Designing a minibinder against a Pseudomonas DUF3077 domain-containing protein

This site on the Pseudomonas DUF3077 domain-containing protein poses a mixed chemical problem. Its helices expose a long hydrophobic strip bordered by charged side chains, so a binder has to cover the greasy surface without burying charges that lack partners. The structures and binding changes described here all come from computation, not from measurement.

Target sequence: MNISIDTPRYLPLKSSAGLPGVLFINANASPEALHEAAEHRMRTAANLLETLCCLNFSHGDVKDIPHIIEVLYVLTQDGCDLLEAAKWRVAAEAQPGH

Starting binder, two helices joined by a loop: GVEEKRADLERRYDEKKADFQGALADLMALFNSGKGTGEKAKALFKQDAKDRAAFTDIATELITFNRAN

Folding the sequences together gives this model.
Amino acid sequence: MNISIDTPRYLPLKSSAGLPGVLFINANASPEALHEAAEHRMRTAANLLETLCCLNFSHGDVKDIPHIIEVLYVLTQDGCDLLEAAKWRVAAEAQPGH
Amino acid sequence: GVEEKRADLERRYDEKKADFQGALADLMALFNSGKGTGEKAKALFKQDAKDRAAFTDIATELITFNRAN
């Protein structure tokens, strides 16, 4: 089995919670695509938070709050991972030869 | 010059990332404690949204700058 450890083309998503070999970022995607995907996750999370500020939570809805937190966590981890991938992709485009 | 501007943007990126991660951690801790109620929760939702937006904005600025330079 030959494994390259110097230049991974797929980066595992940290949101995979104990299943690190299932979901990946395509690190060969364009910096624009990676950045837009990151912004979408972050904006979607922000929109959810704004909606939550307008809702009245009752005591009987305690079970639903962990589900909301899990969504925020996944969107945040994916958004941050995508931002880091976009930063790396831009640095790779600055390589010699162009 | 360009390198001084990049260093400033990287510093601000790190600062806003830390602010955002702190705000998110406070929100997560509140709800994990079982004491996430009413106005305290709404205040943390607002803080997270503000810090998330600031972090997203600086990340966009840094990526845009690096692509142009």
């Amino acid at each position: 089995m030959n494994i390259s450890i110097d230049t991974p083309r797929y980066l595992p998503l940290k949101s995979s919670a104990g299943l690190p070999g299932v979901l990946f970022i395509n690190a060969n995607a364009s910096p624009e695509a990676l950045h837009e995907a990151a912004e979408h996750r972050m904006r979607t999370a922000a929109n959810l938070l704004e909606t939550l500020c307008c809702l009245n939570f009752s005591h009987g809805d305690v079970k639903d709050i962990p589900h909301i937190i899990e969504v925020l966590y996944v969107l945040t981890q994916d958004g941050c991972d995508l931002l880091e991938a976009a930063k790396w992709r831009v640095a790779a485009e600055a390589q010699p030869g162009h | 010059g360009v390198e001084e501007k990049r260093a400033d943007l990287e510093r601000r990126y790190d600062e806003k990332k830390a602010d955002f991660q702190g705000a998110l951690a406070d929100l997560m801790a509140l709800f994990n404690s079982g004491k996430g109620t009413g106005e305290k929760a709404k205040a943390l939702f607002k803080q997270d949204a503000k810090d998330r937006a600031a972090f997203t904005d600086i990340a966009t600025e840094l990526i845009t700058f690096n692509r142009a330079n």

Each candidate is made from, and compared with, the best design so far, called the parent sequence.

1. Mutating phenylalanine 45 to valine, in the binder's second helix, is predicted to diminish binding. The ring lies against target Leu49, Leu52, Cys53 and Phe57, whereas valine reaches only Leu49 and Cys53. It is probably too short to fill this hydrophobic patch.

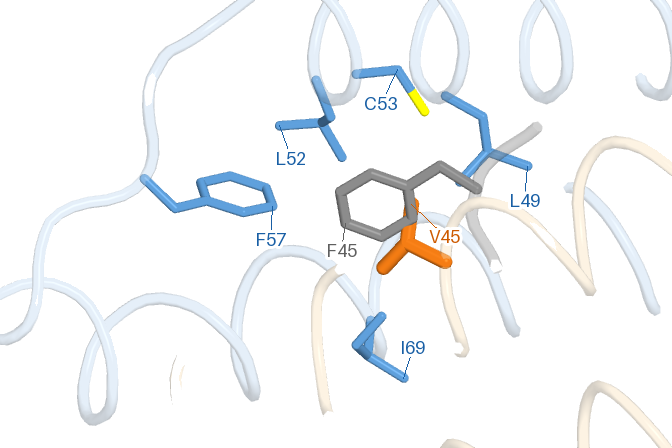
Phenylalanine 45 to valine, with the old side chain gray, the new one orange, and target Leu49, Leu52, Cys53, Phe57 and Ile69 blue. The close-ups each come from a single predicted structure, whose polar contacts are dashed; the text goes by what most predictions agree on, which may be fewer bonds.

2. With asparagine 66 to leucine, near the end of the second helix, predicted binding is essentially unchanged. Leucine rests on target Val90, which asparagine only grazes, but extra hydrophobic contact at this edge seems to be worth little. The mutation is not kept.

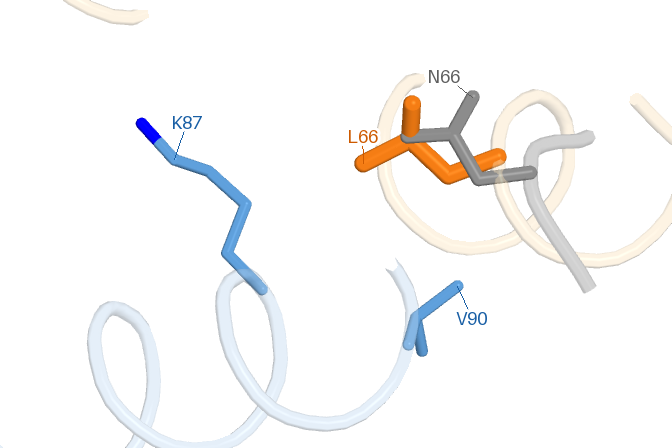
Asparagine 66 to leucine, beside target Lys87 and Val90.

3. Alanine 59 to serine, also in the second helix, is predicted to be harmless. Both small side chains sit against target Leu83, and the added hydroxyl brings no evident benefit, so alanine stays.

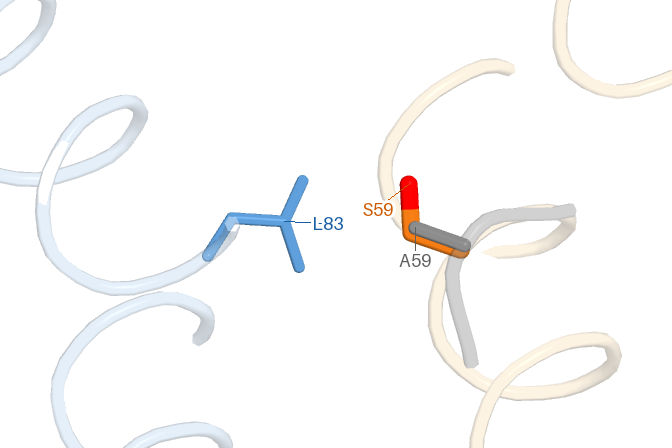
Alanine 59 to serine, beside target Leu83.

4. Arginine 52 to tyrosine, midway along the second helix, is predicted to boost binding greatly. Arginine lies across target Met42, Ala45 and Ala46 and hydrogen bonds to Thr76. Tyrosine contacts all of these and adds target Leu49. An aromatic ring plausibly covers this largely nonpolar surface without the cost of burying a charge. This candidate becomes the parent sequence.

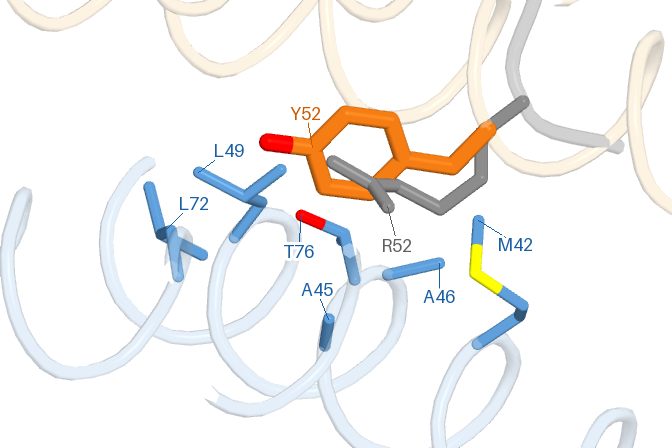
Arginine 52 to tyrosine, among target Met42, Ala45, Ala46, Leu49, Leu72 and Thr76.

5. Glycine 36 to isoleucine, in the binder's loop, is computed to be strongly unfavorable. Glycine brushes target Val62, while isoleucine finds no lasting partner. The binder shifts, and its distant Tyr13 loses target Glu84 and Lys87. With these neighbors, the loop may be unable to fit a branched side chain without moving the helices.

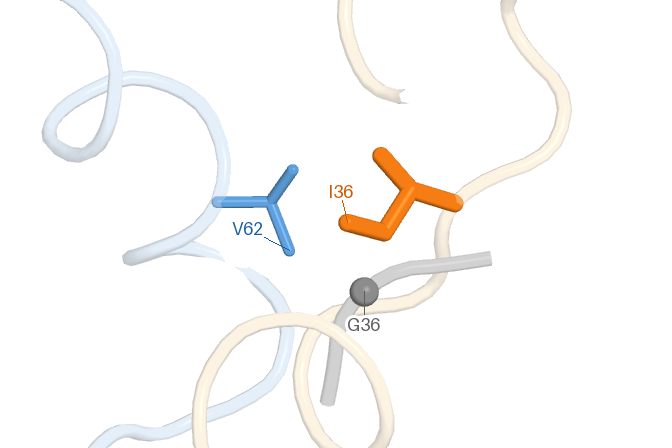
Glycine 36 to isoleucine, with target Val62.

6. The modelled interface deteriorates with arginine 67 to tryptophan, at the end of the second helix. Arginine forms a salt bridge with target Glu32 and leans on Val90. Tryptophan touches target Pro31 and Glu32 but gives up both Val90 and the charge pairing, which likely explains the loss.

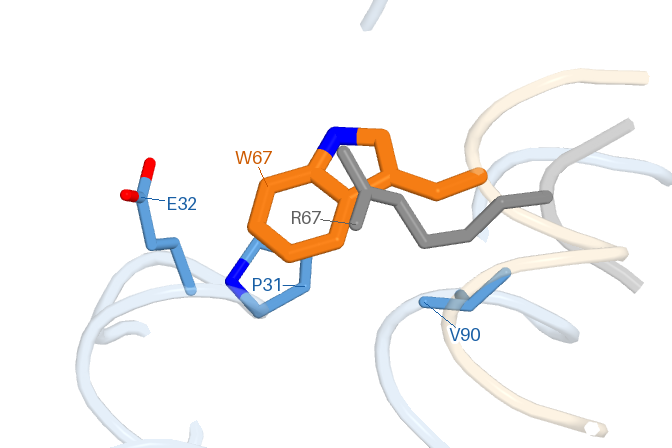
Arginine 67 to tryptophan, with target Pro31, Glu32 and Val90.

7. Combining threonine 37 to tyrosine, leucine 62 to valine and isoleucine 63 to valine sharply reduces predicted binding. In the loop, where threonine has no stable contact, tyrosine hydrogen bonds to target His59 and meets Val62. The second-helix valines retain their predecessors' partners, target Lys87 and His35 respectively. Valine's shorter reach and modest helix preference may matter, but no single mutation can be blamed.

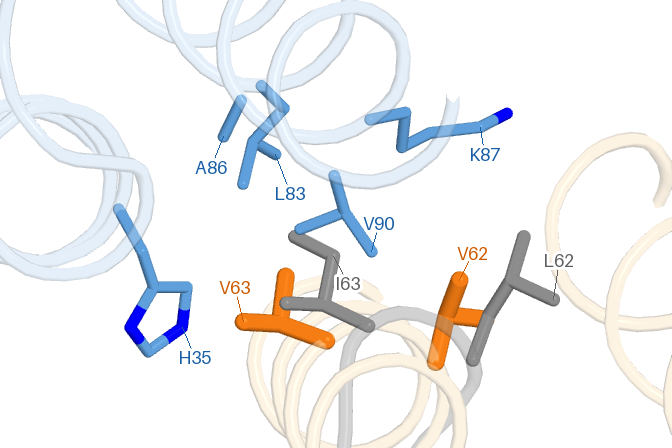
Leucine 62 to valine and isoleucine 63 to valine, with target His35, Leu83, Ala86, Lys87 and Val90.

8. Tyrosine 13 to phenylalanine, in the first helix, is predicted to be harmful. The ring still lies against target Glu84 and Lys87, but the hydrogen bond to Glu84 disappears. Since only the hydroxyl is removed, that bond appears to be useful.

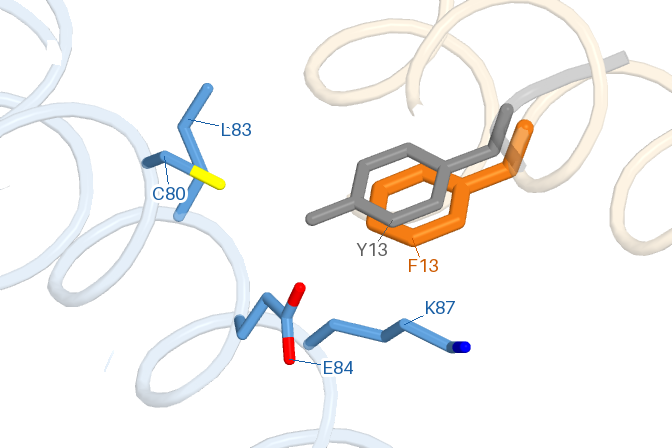
Tyrosine 13 to phenylalanine, with target Cys80, Leu83, Glu84 and Lys87.

9. Alanine 29 to glutamate, glycine 36 to isoleucine and tyrosine 52 to arginine are together computed to be unfavorable. Binder position 29, in the first helix, stays off the interface, and position 36 still only skims target Val62. The binder shifts, leaving its Arg52 against target Leu49 and Leu72, without tyrosine's contacts to Met42, Ala45, Ala46 and Thr76. Losing the ring probably contributes, although the drop is smaller than for the loop mutation alone, so the effects do not simply add.

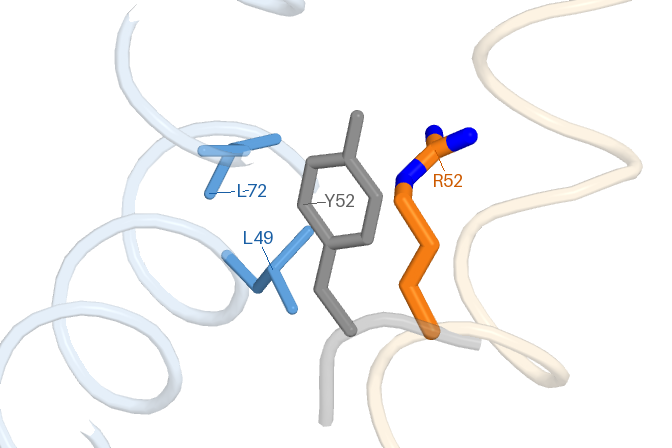
Tyrosine 52 to arginine, with target Leu49 and Leu72 and the old binder laid onto the new pose.

10. Predicted binding is greatly reduced by lysine 46 to valine, in the second helix. Either residue makes only glancing contact with target Cys53, yet the binder moves and its Tyr13 leaves target Glu84 and Lys87. The local contacts do not explain this.

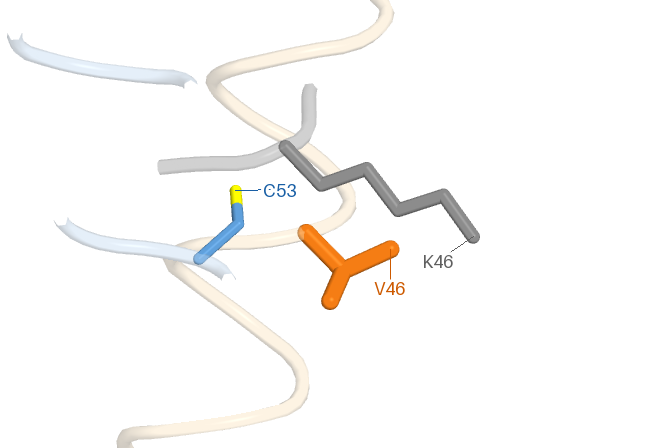
Lysine 46 to valine, near target Cys53.

11. Arginine 67 to histidine is predicted to be very harmful. A hydrogen bond replaces the salt bridge to target Glu32, and contact with Val90 is lost. Histidine is shorter and mostly neutral, which suggests, as tryptophan does, that reach and positive charge are useful here.

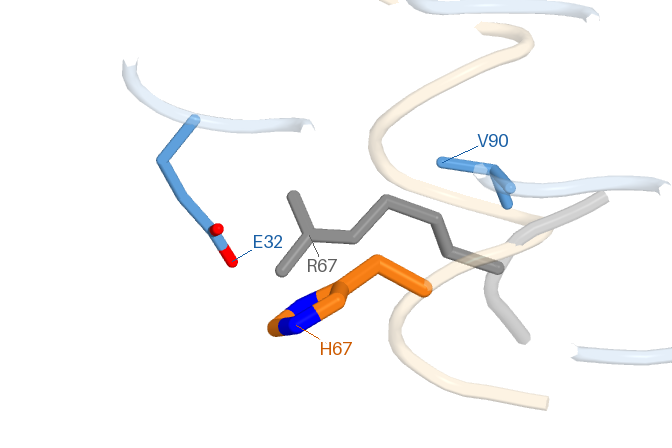
Arginine 67 to histidine, with target Glu32 and Val90.

12. With glutamate 10 to aspartate, leucine 27 to tyrosine and alanine 59 to glutamate, the modelled interface deteriorates. In the binder's first helix, the shorter Asp10 loses a salt bridge to target Lys87, and Tyr27 hardly reaches target Ile69, which leucine covers. Binder position 59 trades target Leu83 for Met42 as the pose shifts. Any of these could contribute.

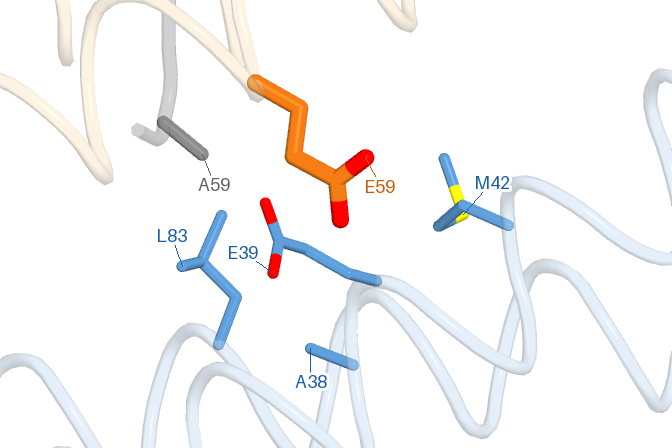
Alanine 59 to glutamate, with target Ala38, Glu39, Met42 and Leu83.

13. Leucine 62 to aspartate is predicted to diminish binding. Leucine lies along target Lys87, and aspartate forms a salt bridge with it instead. Lysine has a long hydrocarbon stem, and covering it may be worth more than a charge pair that competes with water.

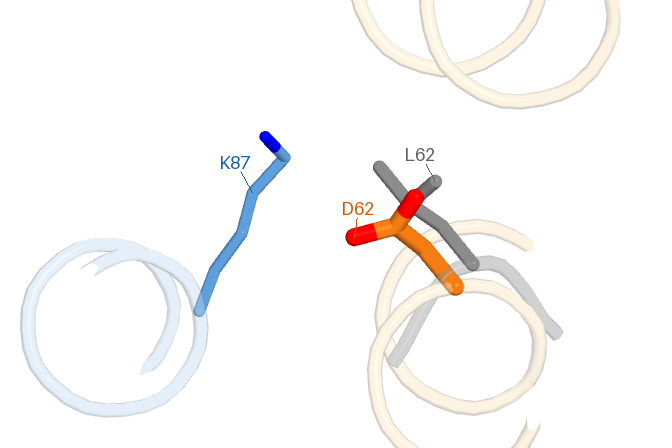
Leucine 62 to aspartate, beside target Lys87.

14. Alanine 59 to proline is computed to be highly unfavorable. Contact with target Leu83 persists, but binder Tyr13 loses target Glu84 and Lys87. Unlike alanine or serine, proline cannot donate a backbone hydrogen bond, so it probably distorts the second helix and disturbs the first.

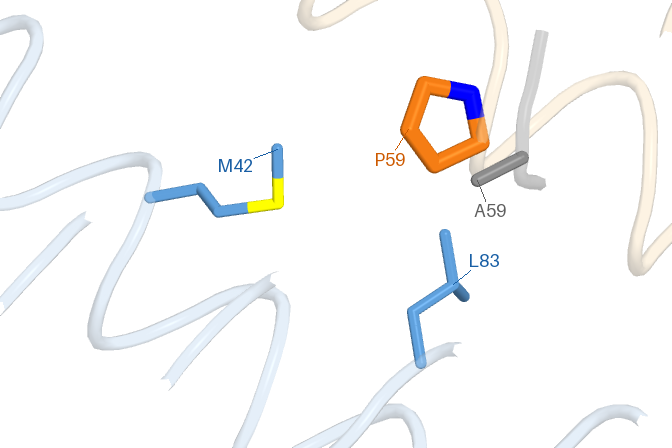
Alanine 59 to proline, with target Met42 and Leu83.

15. Phenylalanine 45 to isoleucine reduces predicted binding. Isoleucine keeps target Leu49 and Leu52 and picks up Cys53, but like valine it misses Phe57. Hydrophobicity alone seems insufficient without the ring's reach.

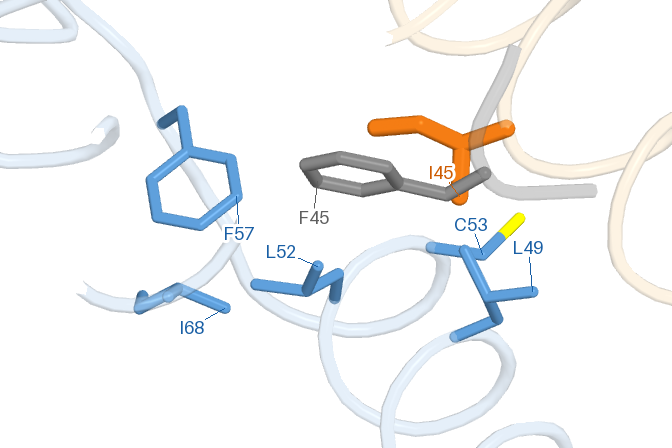
Phenylalanine 45 to isoleucine, among target Leu49, Leu52, Cys53, Phe57 and Ile68.

16. With phenylalanine 20 to valine, phenylalanine 31 to lysine and glycine 36 to isoleucine, the modelled interface improves. In the binder's first helix, Val20 largely gives up the ring's contacts with target Thr76 and Cys80. Binder Lys31 keeps target Pro66 and Ile69, releases Ile65 and reaches the oppositely charged Glu70. Binder Ile36 now nestles against target Val62, Ile65 and Pro66, where glycine only brushes Val62. Removing the ring at position 31 may make room for an isoleucine that is harmful alone, though no candidate isolates that pairing. All three mutations enter the parent sequence.

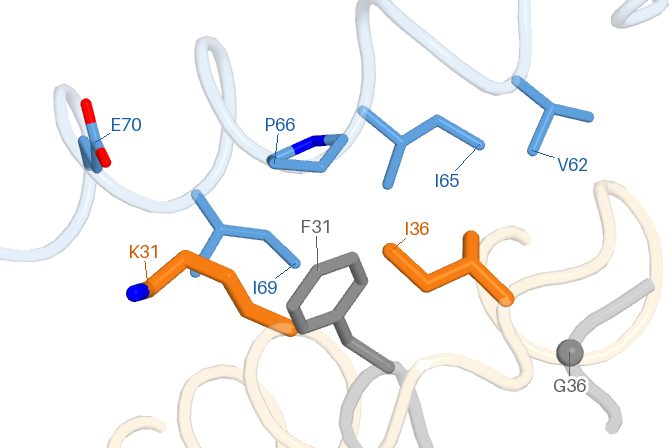
Phenylalanine 31 to lysine and glycine 36 to isoleucine, with target Val62, Ile65, Pro66, Ile69 and Glu70.

17. Lysine 31 to methionine, threonine 56 to tyrosine and threonine 60 to histidine are together predicted to diminish binding greatly. Methionine keeps target Pro66 and Ile69 but loses Glu70. In the binder's second helix, Tyr56 leaves target Met42 and Arg43 to hydrogen bond with Glu39, and binder His60 loses threonine's hydrogen bond to target His35. The salt bridge from binder Asp57 to target Arg43 also goes. The individual costs cannot be separated, and the parent sequence stands.

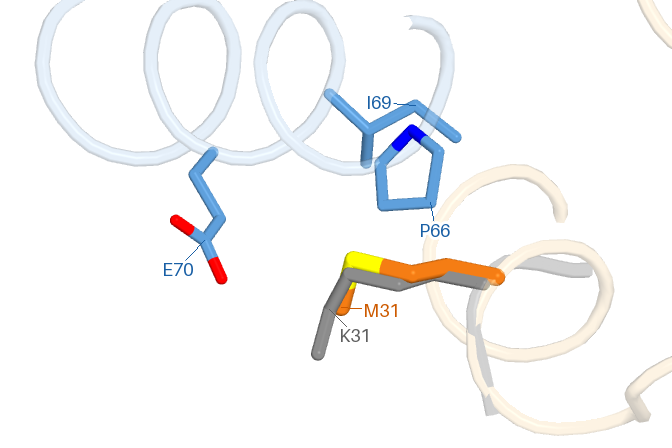
Lysine 31 to methionine, with target Pro66, Ile69 and Glu70.

The best design overall is candidate 16: GVEEKRADLERRYDEKKADVQGALADLMALKNSGKITGEKAKALFKQDAKDYAAFTDIATELITFNRAN

It differs from the start by Val20, Lys31, Ile36 and Tyr52. Its predicted binding is greatly improved, and its interface is modelled with confidence.

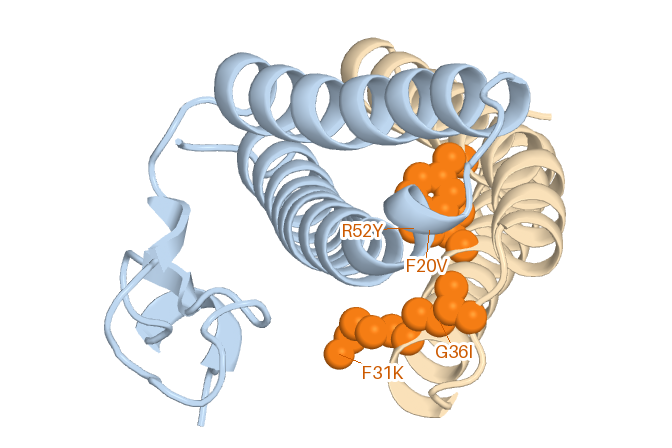
The final complex, with the target pale blue, the binder pale orange and side chains that differ from the start as orange spheres.

For this target, the predictions favor an aromatic center: binder Tyr52 over target Met42, Ala45, Ala46, Leu49 and Thr76, and binder Phe45 reaching across target Leu49 and Leu52 to Phe57. Toward one end, they favor a tyrosine hydroxyl at binder position 13 for target Glu84, a small residue at 59 against target Leu83, and leucine at 62 along target Lys87. Arginine is preferred at binder position 67, although in the final model it keeps only target Val90 and not the Glu32 salt bridge. At the loop end, binder Ile36 on target Val62, Ile65 and Pro66 is favored only in the company of binder Lys31 and Val20. Keeping binder Thr56 and Thr60, which face target Arg43 and His35, is likewise supported only by a combined change.

The predictions argue against smaller aliphatic residues at binder position 45, arginine at 52, aspartate at 62, valine at 46 and proline at 59. They also caution against giving up nonpolar contact simply to gain a salt bridge.